A tryptophan on a β-strand stands out at this site on the PPOX class F420-dependent oxidoreductase of an Actinomycetota bacterium. Around it lie a hydrophobic helix and several basic side chains.

Target sequence: MKHIDEPGAVAAIENARCISLTTFKKDRTAVSTPIWFNILDGKIVVTTEAEAWKTKRIANNPQVQFATCSLRGKVTGPTFHATARVLPATELPRVMAAKKRRYFTARLIQLMPSKRDQVAIEITPVR

Starting minibinder, 65 residues: DLLKLILKGMEKAADAENDDEAVKLFKAFVDDVIKNSGEDDAKIIKEYYPDFLELFMYFYYDRNN

This is the structural model for those sequences.
Amino acid sequence: MKHIDEPGAVAAIENARCISLTTFKKDRTAVSTPIWFNILDGKIVVTTEAEAWKTKRIANNPQVQFATCSLRGKVTGPTFHATARVLPATELPRVMAAKKRRYFTARLIQLMPSKRDQVAIEITPVR
Amino acid sequence: DLLKLILKGMEKAADAENDDEAVKLFKAFVDDVIKNSGEDDAKIIKEYYPDFLELFMYFYYDRNN
Repeated sequence: MKHIDEPGAVAAIENARCISLTTFKKDRTAVSTPIWFNILDGKIVVTTEAEAWKTKRIANNPQVQFATCSLRGKVTGPTFHATARVLPATELPRVMAAKKRRYFTARLIQLMPSKRDQVAIEITPVR
Repeated sequence: DLLKLILKGMEKAADAENDDEAVKLFKAFVDDVIKNSGEDDAKIIKEYYPDFLELFMYFYYDRNN
């Protein structure tokens, strides 16, 4: 199953706690990382550090892939192809609020000894 | 407080070279906190350990990728 329009695909994604988000270096090397996510308006949204390598990779190449995965990144479902877009800073509060609703412990990150600027990324599956 | 100690352990354990070592360091940190806690606090930490581990793995992968 490689298209989000297939029956049951959205529900399977919504039932997972993580996706493995695959981004690509300039030399086309794939880098996959588990990440928390929400589905808002039919699109996947995540937050990550503004200076993270995945953010820089997306700015260079917006073509990404994702699949549901375990906590440690073991893929549990089909791979979807998508495009990613770093959202304007004005969208971060909305995405962060959704993250805190789905992942209650995300509220604790603000208590960490060091903090890093965040961005929101919108992931639109290829149809 | 207790929560701040666990979060400090997360930040230190996230410096590990790989996720296997990160998990080991985090667990060791939490075990030490439990050992030095009163019975009530130890019970709470043990009950919520899976949630702390989920948060830690999210933090580790976000910080290091």

All structures here are computed, so every effect on binding is a prediction rather than a measurement. Each candidate makes swaps in the binder and is compared with the template, the best design so far.

Does the Leu7Gln candidate retain, exceed or fall short of the template's binding?

Prediction: It falls far short. In helix 1, Leu7 rests against the target's Leu108, Leu111 and Met112. With glutamine, no reliable bound arrangement emerges, plausibly because a polar amide suits this greasy patch poorly.

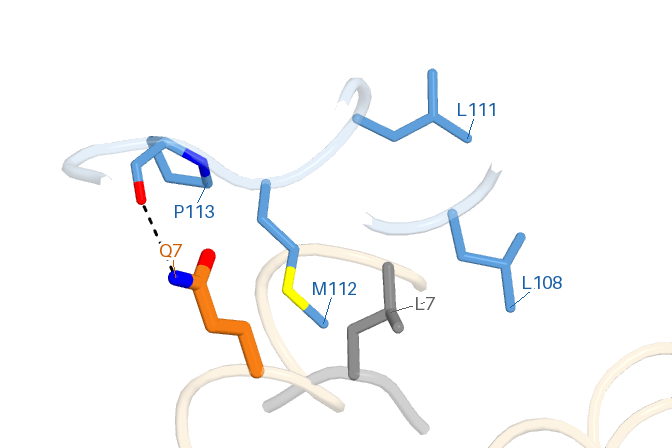
Leu7Gln, with the old side chain gray, the new one orange, and target Leu108, Leu111, Met112 and Pro113 blue. Dashes in these pictures mark polar contacts in a single prediction; some don't hold up in repeat predictions, and the text doesn't count them.

If we introduce Asp20Glu and Asp51Phe, should we expect improvement?

Prediction: No, expect a decline. In helix 2, Asp20 forms a salt bridge with target Arg72, which glutamate only grazes. Position 51, in helix 3, hardly meets target Thr105 before or after. This candidate alone cannot separate the swaps.

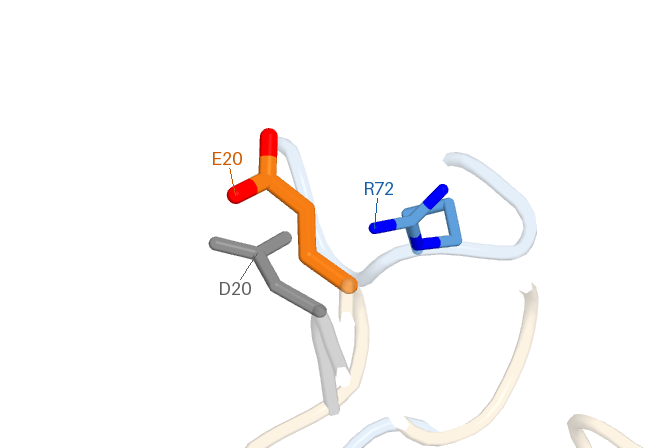
Asp20Glu beside target Arg72.

Is binding impaired by Tyr61Leu?

Prediction: Yes, severely. Tyr61, in helix 3, lies against target Pro34 and Arg72 and hydrogen-bonds to the latter's backbone. The leucine candidate cannot be placed with confidence, suggesting that the ring's reach or its hydroxyl matters.

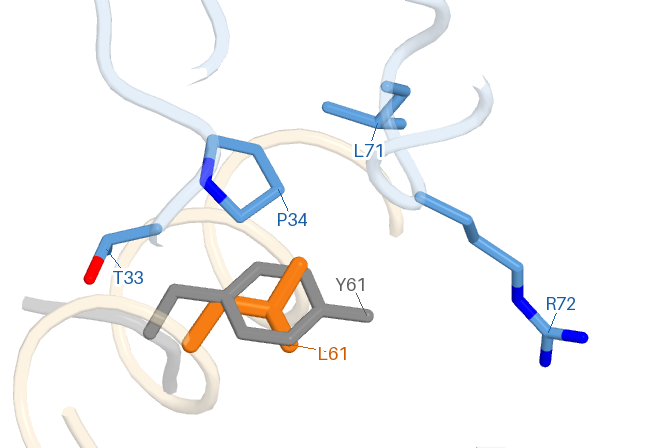
Tyr61Leu with target Thr33, Pro34, Leu71 and Arg72.

Is this binder improved by Asp20Glu alone?

Prediction: It appears not; little changes. The salt bridge to target Arg72 again disappears, so it seems dispensable. The earlier decline therefore probably comes from Asp51Phe or the combination, though the contacts do not show why.

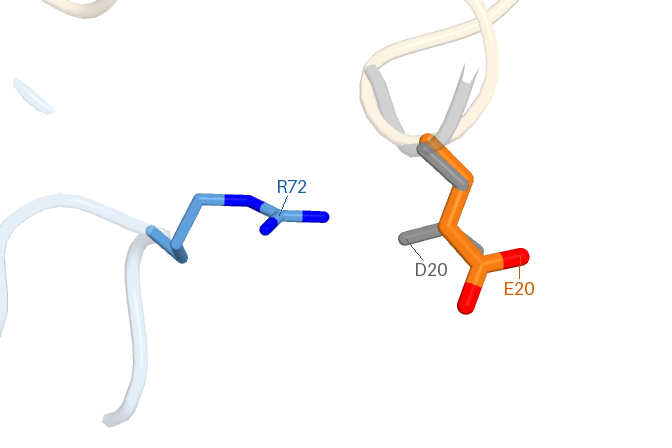
Asp20Glu near target Arg72.

Is the candidate with Val23Ala and Tyr58Gln affinity-enhancing, affinity-reducing or neutral?

Prediction: Affinity-enhancing. Tyr58, in helix 3, touches target Trp36, Lys99 and Ile109 and hydrogen-bonds to Lys99. Gln58 instead settles against Ile35 and Trp36 and hydrogen-bonds to the backbone of Pro34 and Trp36. An amide both donates and accepts hydrogen bonds, which suits a strand's exposed backbone.

In helix 2, alanine gives up most of valine's contact with target Arg72. Elsewhere, binder Glu54 gains a hydrogen bond to Trp36, while binder Tyr61 loses its bond to Arg72. The glutamine is a tempting explanation, but neither swap is tested alone. Both enter the template.

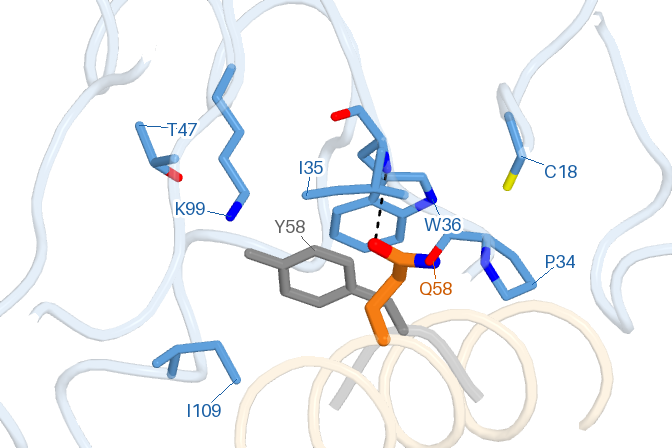
Tyr58Gln among target Pro34, Ile35, Trp36, Lys99 and Ile109.

Does Asp62Arg retain, exceed or fall short of this template's binding?

Prediction: It falls far short. Near the end of helix 3, Asp62 hydrogen-bonds to target Thr48 and pairs with Lys54. Arginine trades these bonds for a salt bridge with target Glu49 and brings positive charge near Lys99. The two lysines probably favor an acid here.

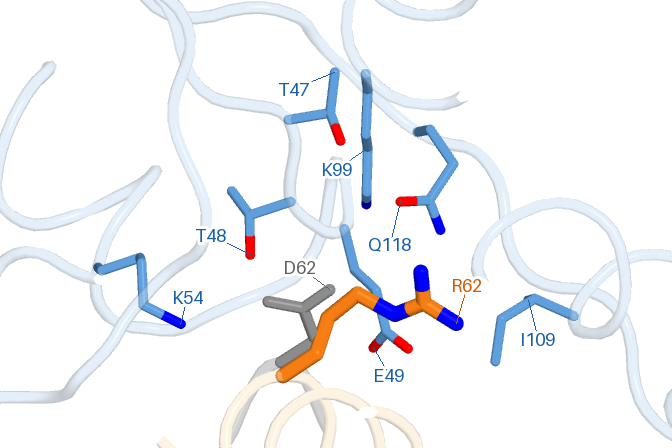
Asp62Arg with target Thr48, Glu49, Lys54 and Lys99.

Should we expect improvement from Phe59Glu together with Arg63Tyr?

Prediction: No, expect a steep decline. Both sit in helix 3. Phe59 contacts target Met112, whereas glutamate puts a charge against Ile109. Tyr63 stays against target Arg116 but lacks arginine's salt bridge to Glu49. Binder Glu11 also loses its hydrogen bonds to target Ser114. Either swap could be responsible.

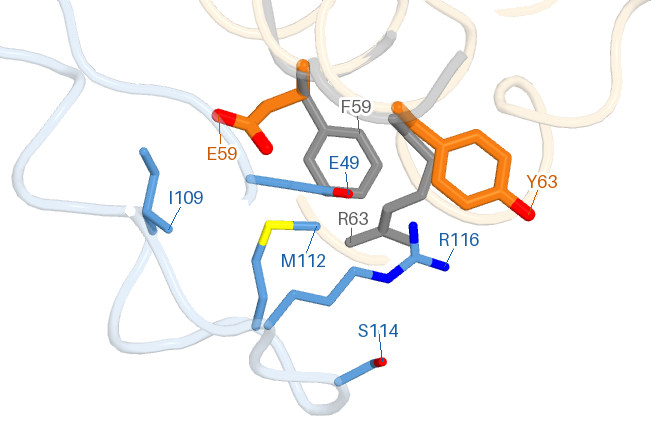
Phe59Glu and Arg63Tyr with target Glu49, Ile109, Met112, Ser114 and Arg116.

Is binding impaired by Glu54Tyr?

Prediction: Yes, greatly. From helix 3, Glu54 forms a salt bridge with target Arg17 and a hydrogen bond with Trp36. Tyrosine touches target Ile35, Trp36 and Leu71 and bonds to the Trp36 backbone, while binder Gln58 loses its own bond there. Binder Asp51 now pairs with Arg17, apparently without making up for the missing glutamate.

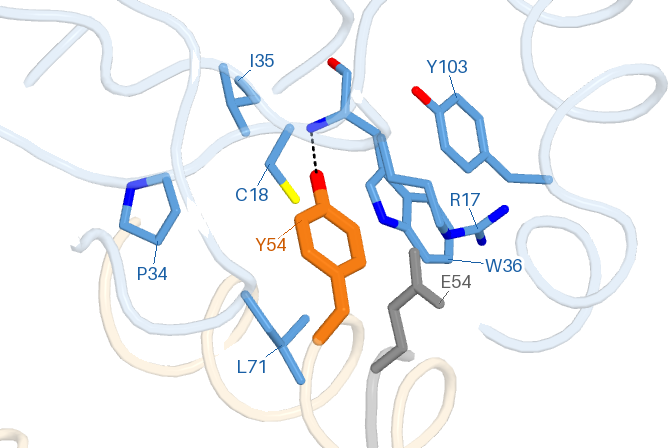
Glu54Tyr among target Arg17, Ile35, Trp36 and Leu71.

Is this binder improved by Arg63Glu?

Prediction: It appears not; binding worsens. Arg63 pairs with target Glu49 while sitting near the like charge of Arg116. Glutamate reverses this, pairing with Arg116 and facing Glu49, but loses arginine's close packing against both. That packing may be why the two arrangements are unequal.

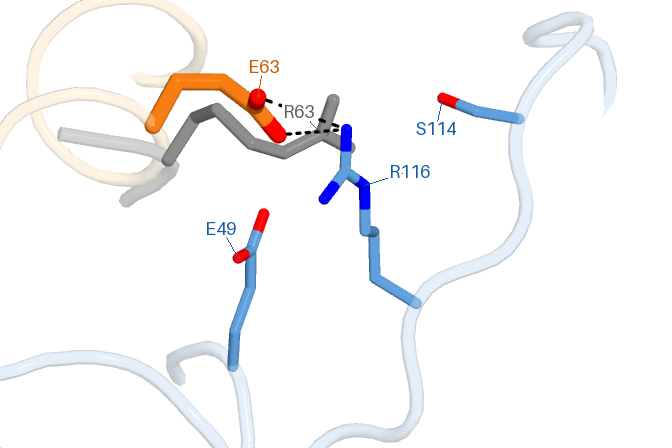
Arg63Glu with target Glu49, Ser114 and Arg116.

How should Leu3Tyr be classified: affinity-enhancing, affinity-reducing or neutral?

Prediction: Neutral. Near the start of helix 1, either side chain leans on target Leu108, so the ring seems to supply much the same nonpolar contact as leucine.

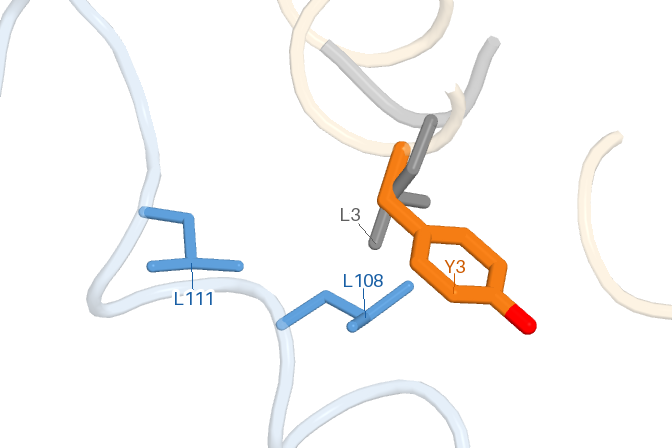
Leu3Tyr beside target Leu108 and Leu111.

Does Glu54Ile retain, exceed or fall short of the template's binding?

Prediction: It falls far short. Isoleucine still touches target Trp36 and Leu71 but can form neither the Arg17 salt bridge nor the Trp36 hydrogen bond. Taken with the tyrosine result, this suggests that packing cannot replace the carboxylate.

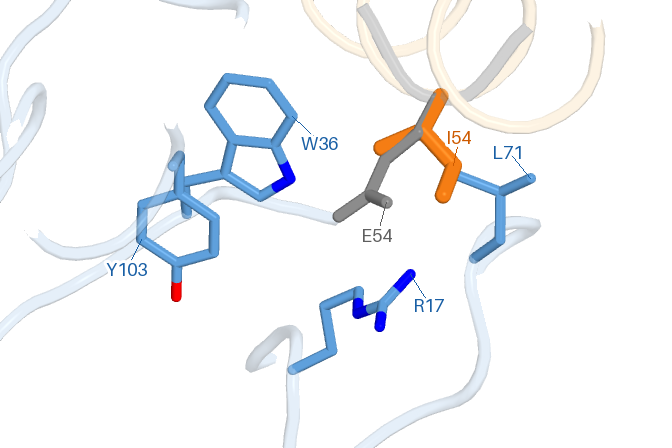
Glu54Ile with target Arg17, Trp36, Leu71 and Tyr103.

If we introduce Tyr49His, should we expect improvement?

Prediction: Yes, expect a large one. Neither residue at this helix 3 position keeps a lasting contact with the target. Elsewhere, binder Leu3 gains contact with target Leu111, Met10 meets target Met112, and Arg63 hydrogen-bonds to target Ser114. The helices may settle differently, but no direct contact explains the gain. His49 joins the template.

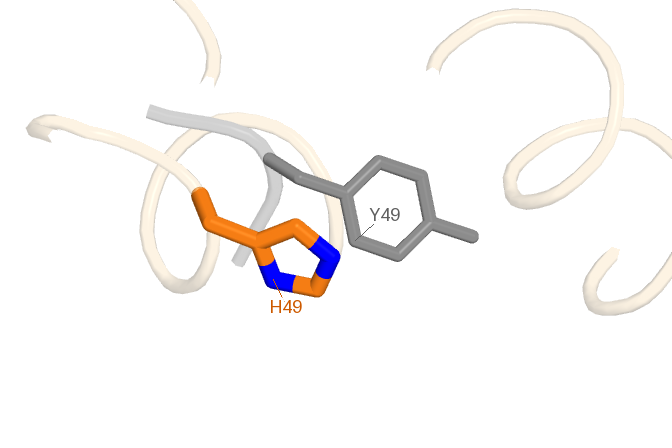
Tyr49His, with no target residue near enough to draw.

Is binding impaired by Leu3Phe with Leu55His?

Prediction: Yes, severely. Leu55, in helix 3, nestles among target Trp36, Thr105, Leu108 and Ile109. Histidine hydrogen-bonds to Thr105 but loses Leu108 and Ile109, while position 3 shifts from target Leu111 to Leu108. Since position 3 tolerates tyrosine, histidine is the likelier cause, though it is not isolated.

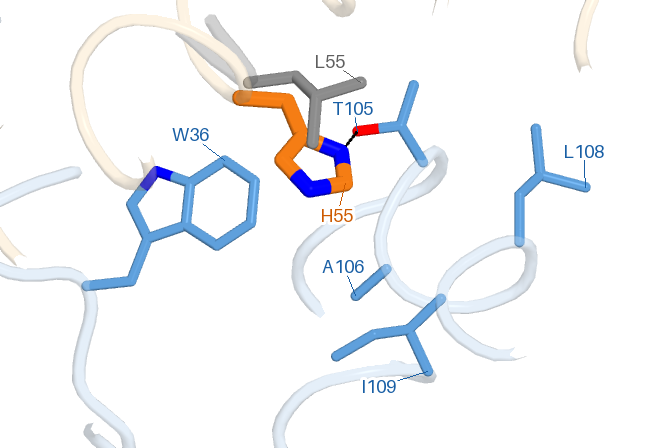
Leu55His among target Trp36, Thr105, Leu108 and Ile109.

Is this binder improved by Leu55Glu with Met57Leu?

Prediction: It appears not; binding worsens sharply. Glu55 gains a salt bridge to target Arg17 and hydrogen bonds to Thr105, yet it too leaves Leu108 and Ile109. On the same helix, Met57 lies across target Leu71 and Arg72, whereas leucine only brushes Arg72. Binder Asp19 and Asp20 also lose their bridges to that arginine. The new polar bonds seem not to repay these losses, and either swap may contribute.

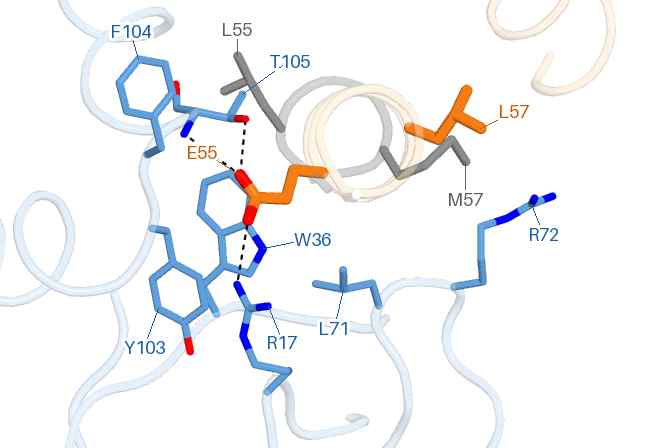
Leu55Glu and Met57Leu with target Arg17, Trp36, Leu71, Arg72 and Thr105.

Is Asn65Gln affinity-enhancing, affinity-reducing or neutral?

Prediction: Neutral. At the binder's tail, both amides hydrogen-bond to target Thr33, and the backbone bond to target Lys54 persists. A backbone hydrogen bond to target Arg57 is lost at no evident cost.

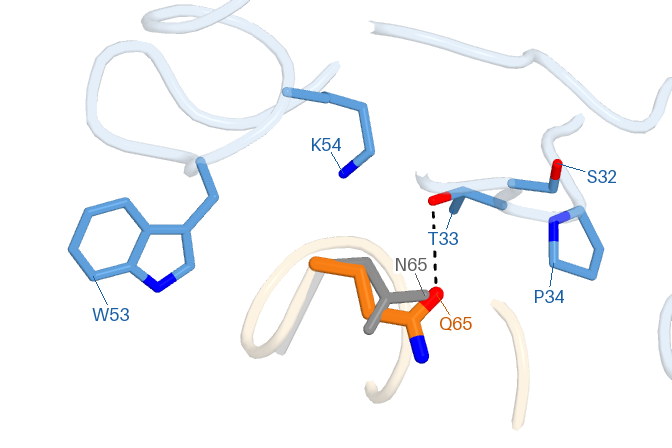
Asn65Gln near target Thr33, Trp53 and Lys54.

Does Asp62Pro retain, exceed or fall short of the template's binding?

Prediction: It falls far short. No dependable model of the complex results. Proline cannot reproduce aspartate's bonds to target Thr48 and Lys54, and it may also distort helix 3.

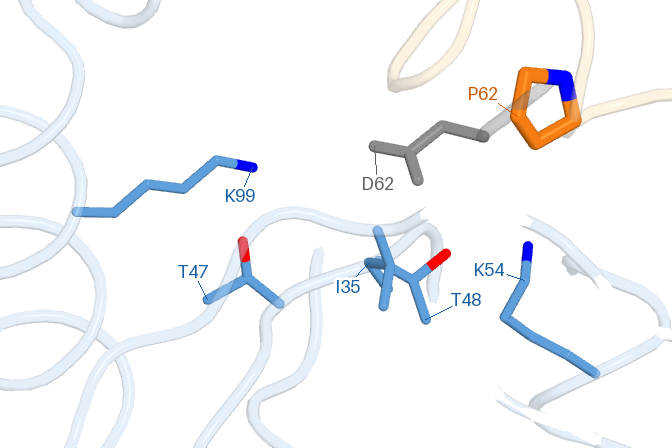
Asp62Pro with target Thr48, Lys54 and Lys99.

If we introduce Asp19Gln and Phe59His, should we expect improvement?

Prediction: No, expect a large decline. In helix 2, Gln19 loses aspartate's salt bridge to target Arg72. Phe59 spans target Ile109 and Met112 in this template, while the smaller, more polar histidine keeps only Met112. Either loss could matter.

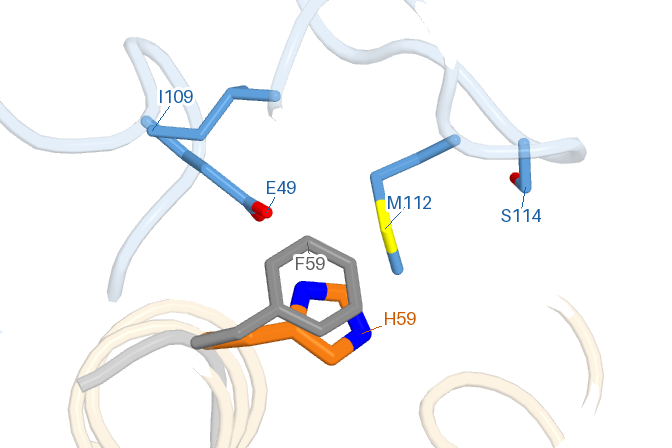
Phe59His with target Glu49, Ile109, Met112 and Ser114.

The best design overall carries Val23Ala, Tyr49His and Tyr58Gln. It is predicted to bind far better than the starting design, with a confidently modelled interface.

Final sequence: DLLKLILKGMEKAADAENDDEAAKLFKAFVDDVIKNSGEDDAKIIKEYHPDFLELFMQFYYDRNN

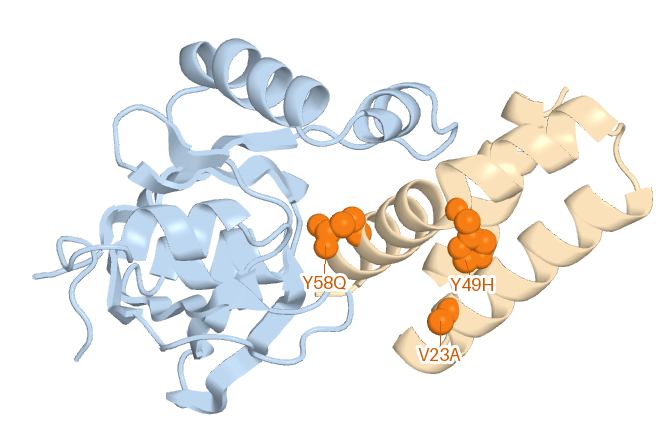
The final complex, with the target pale blue, the binder pale orange and the side chains that differ from the start as orange spheres.

The predictions favor an interface carried mainly by binder helix 3, with well-matched charges: Glu54 for target Arg17 and Trp36, Asp62 for target Thr48 and Lys54, and Arg63 for target Glu49. They also favor hydrophobic side chains facing the target's Leu108 to Met112 stretch, namely Leu7 and, on the evidence of paired swaps only, Leu55 and Phe59. Tyrosine is preferred to leucine at binder position 61, beside target Pro34. Gln58, which bonds to the target's strand backbone, is favored in company with Ala23, and His49 seems to help indirectly.

Binder positions 3, 20 and 65 tolerate the single swaps tried. The predictions argue against polar residues on the hydrophobic patch, removing the acid at 54, reversing the charge at 62 or 63, and placing proline at 62.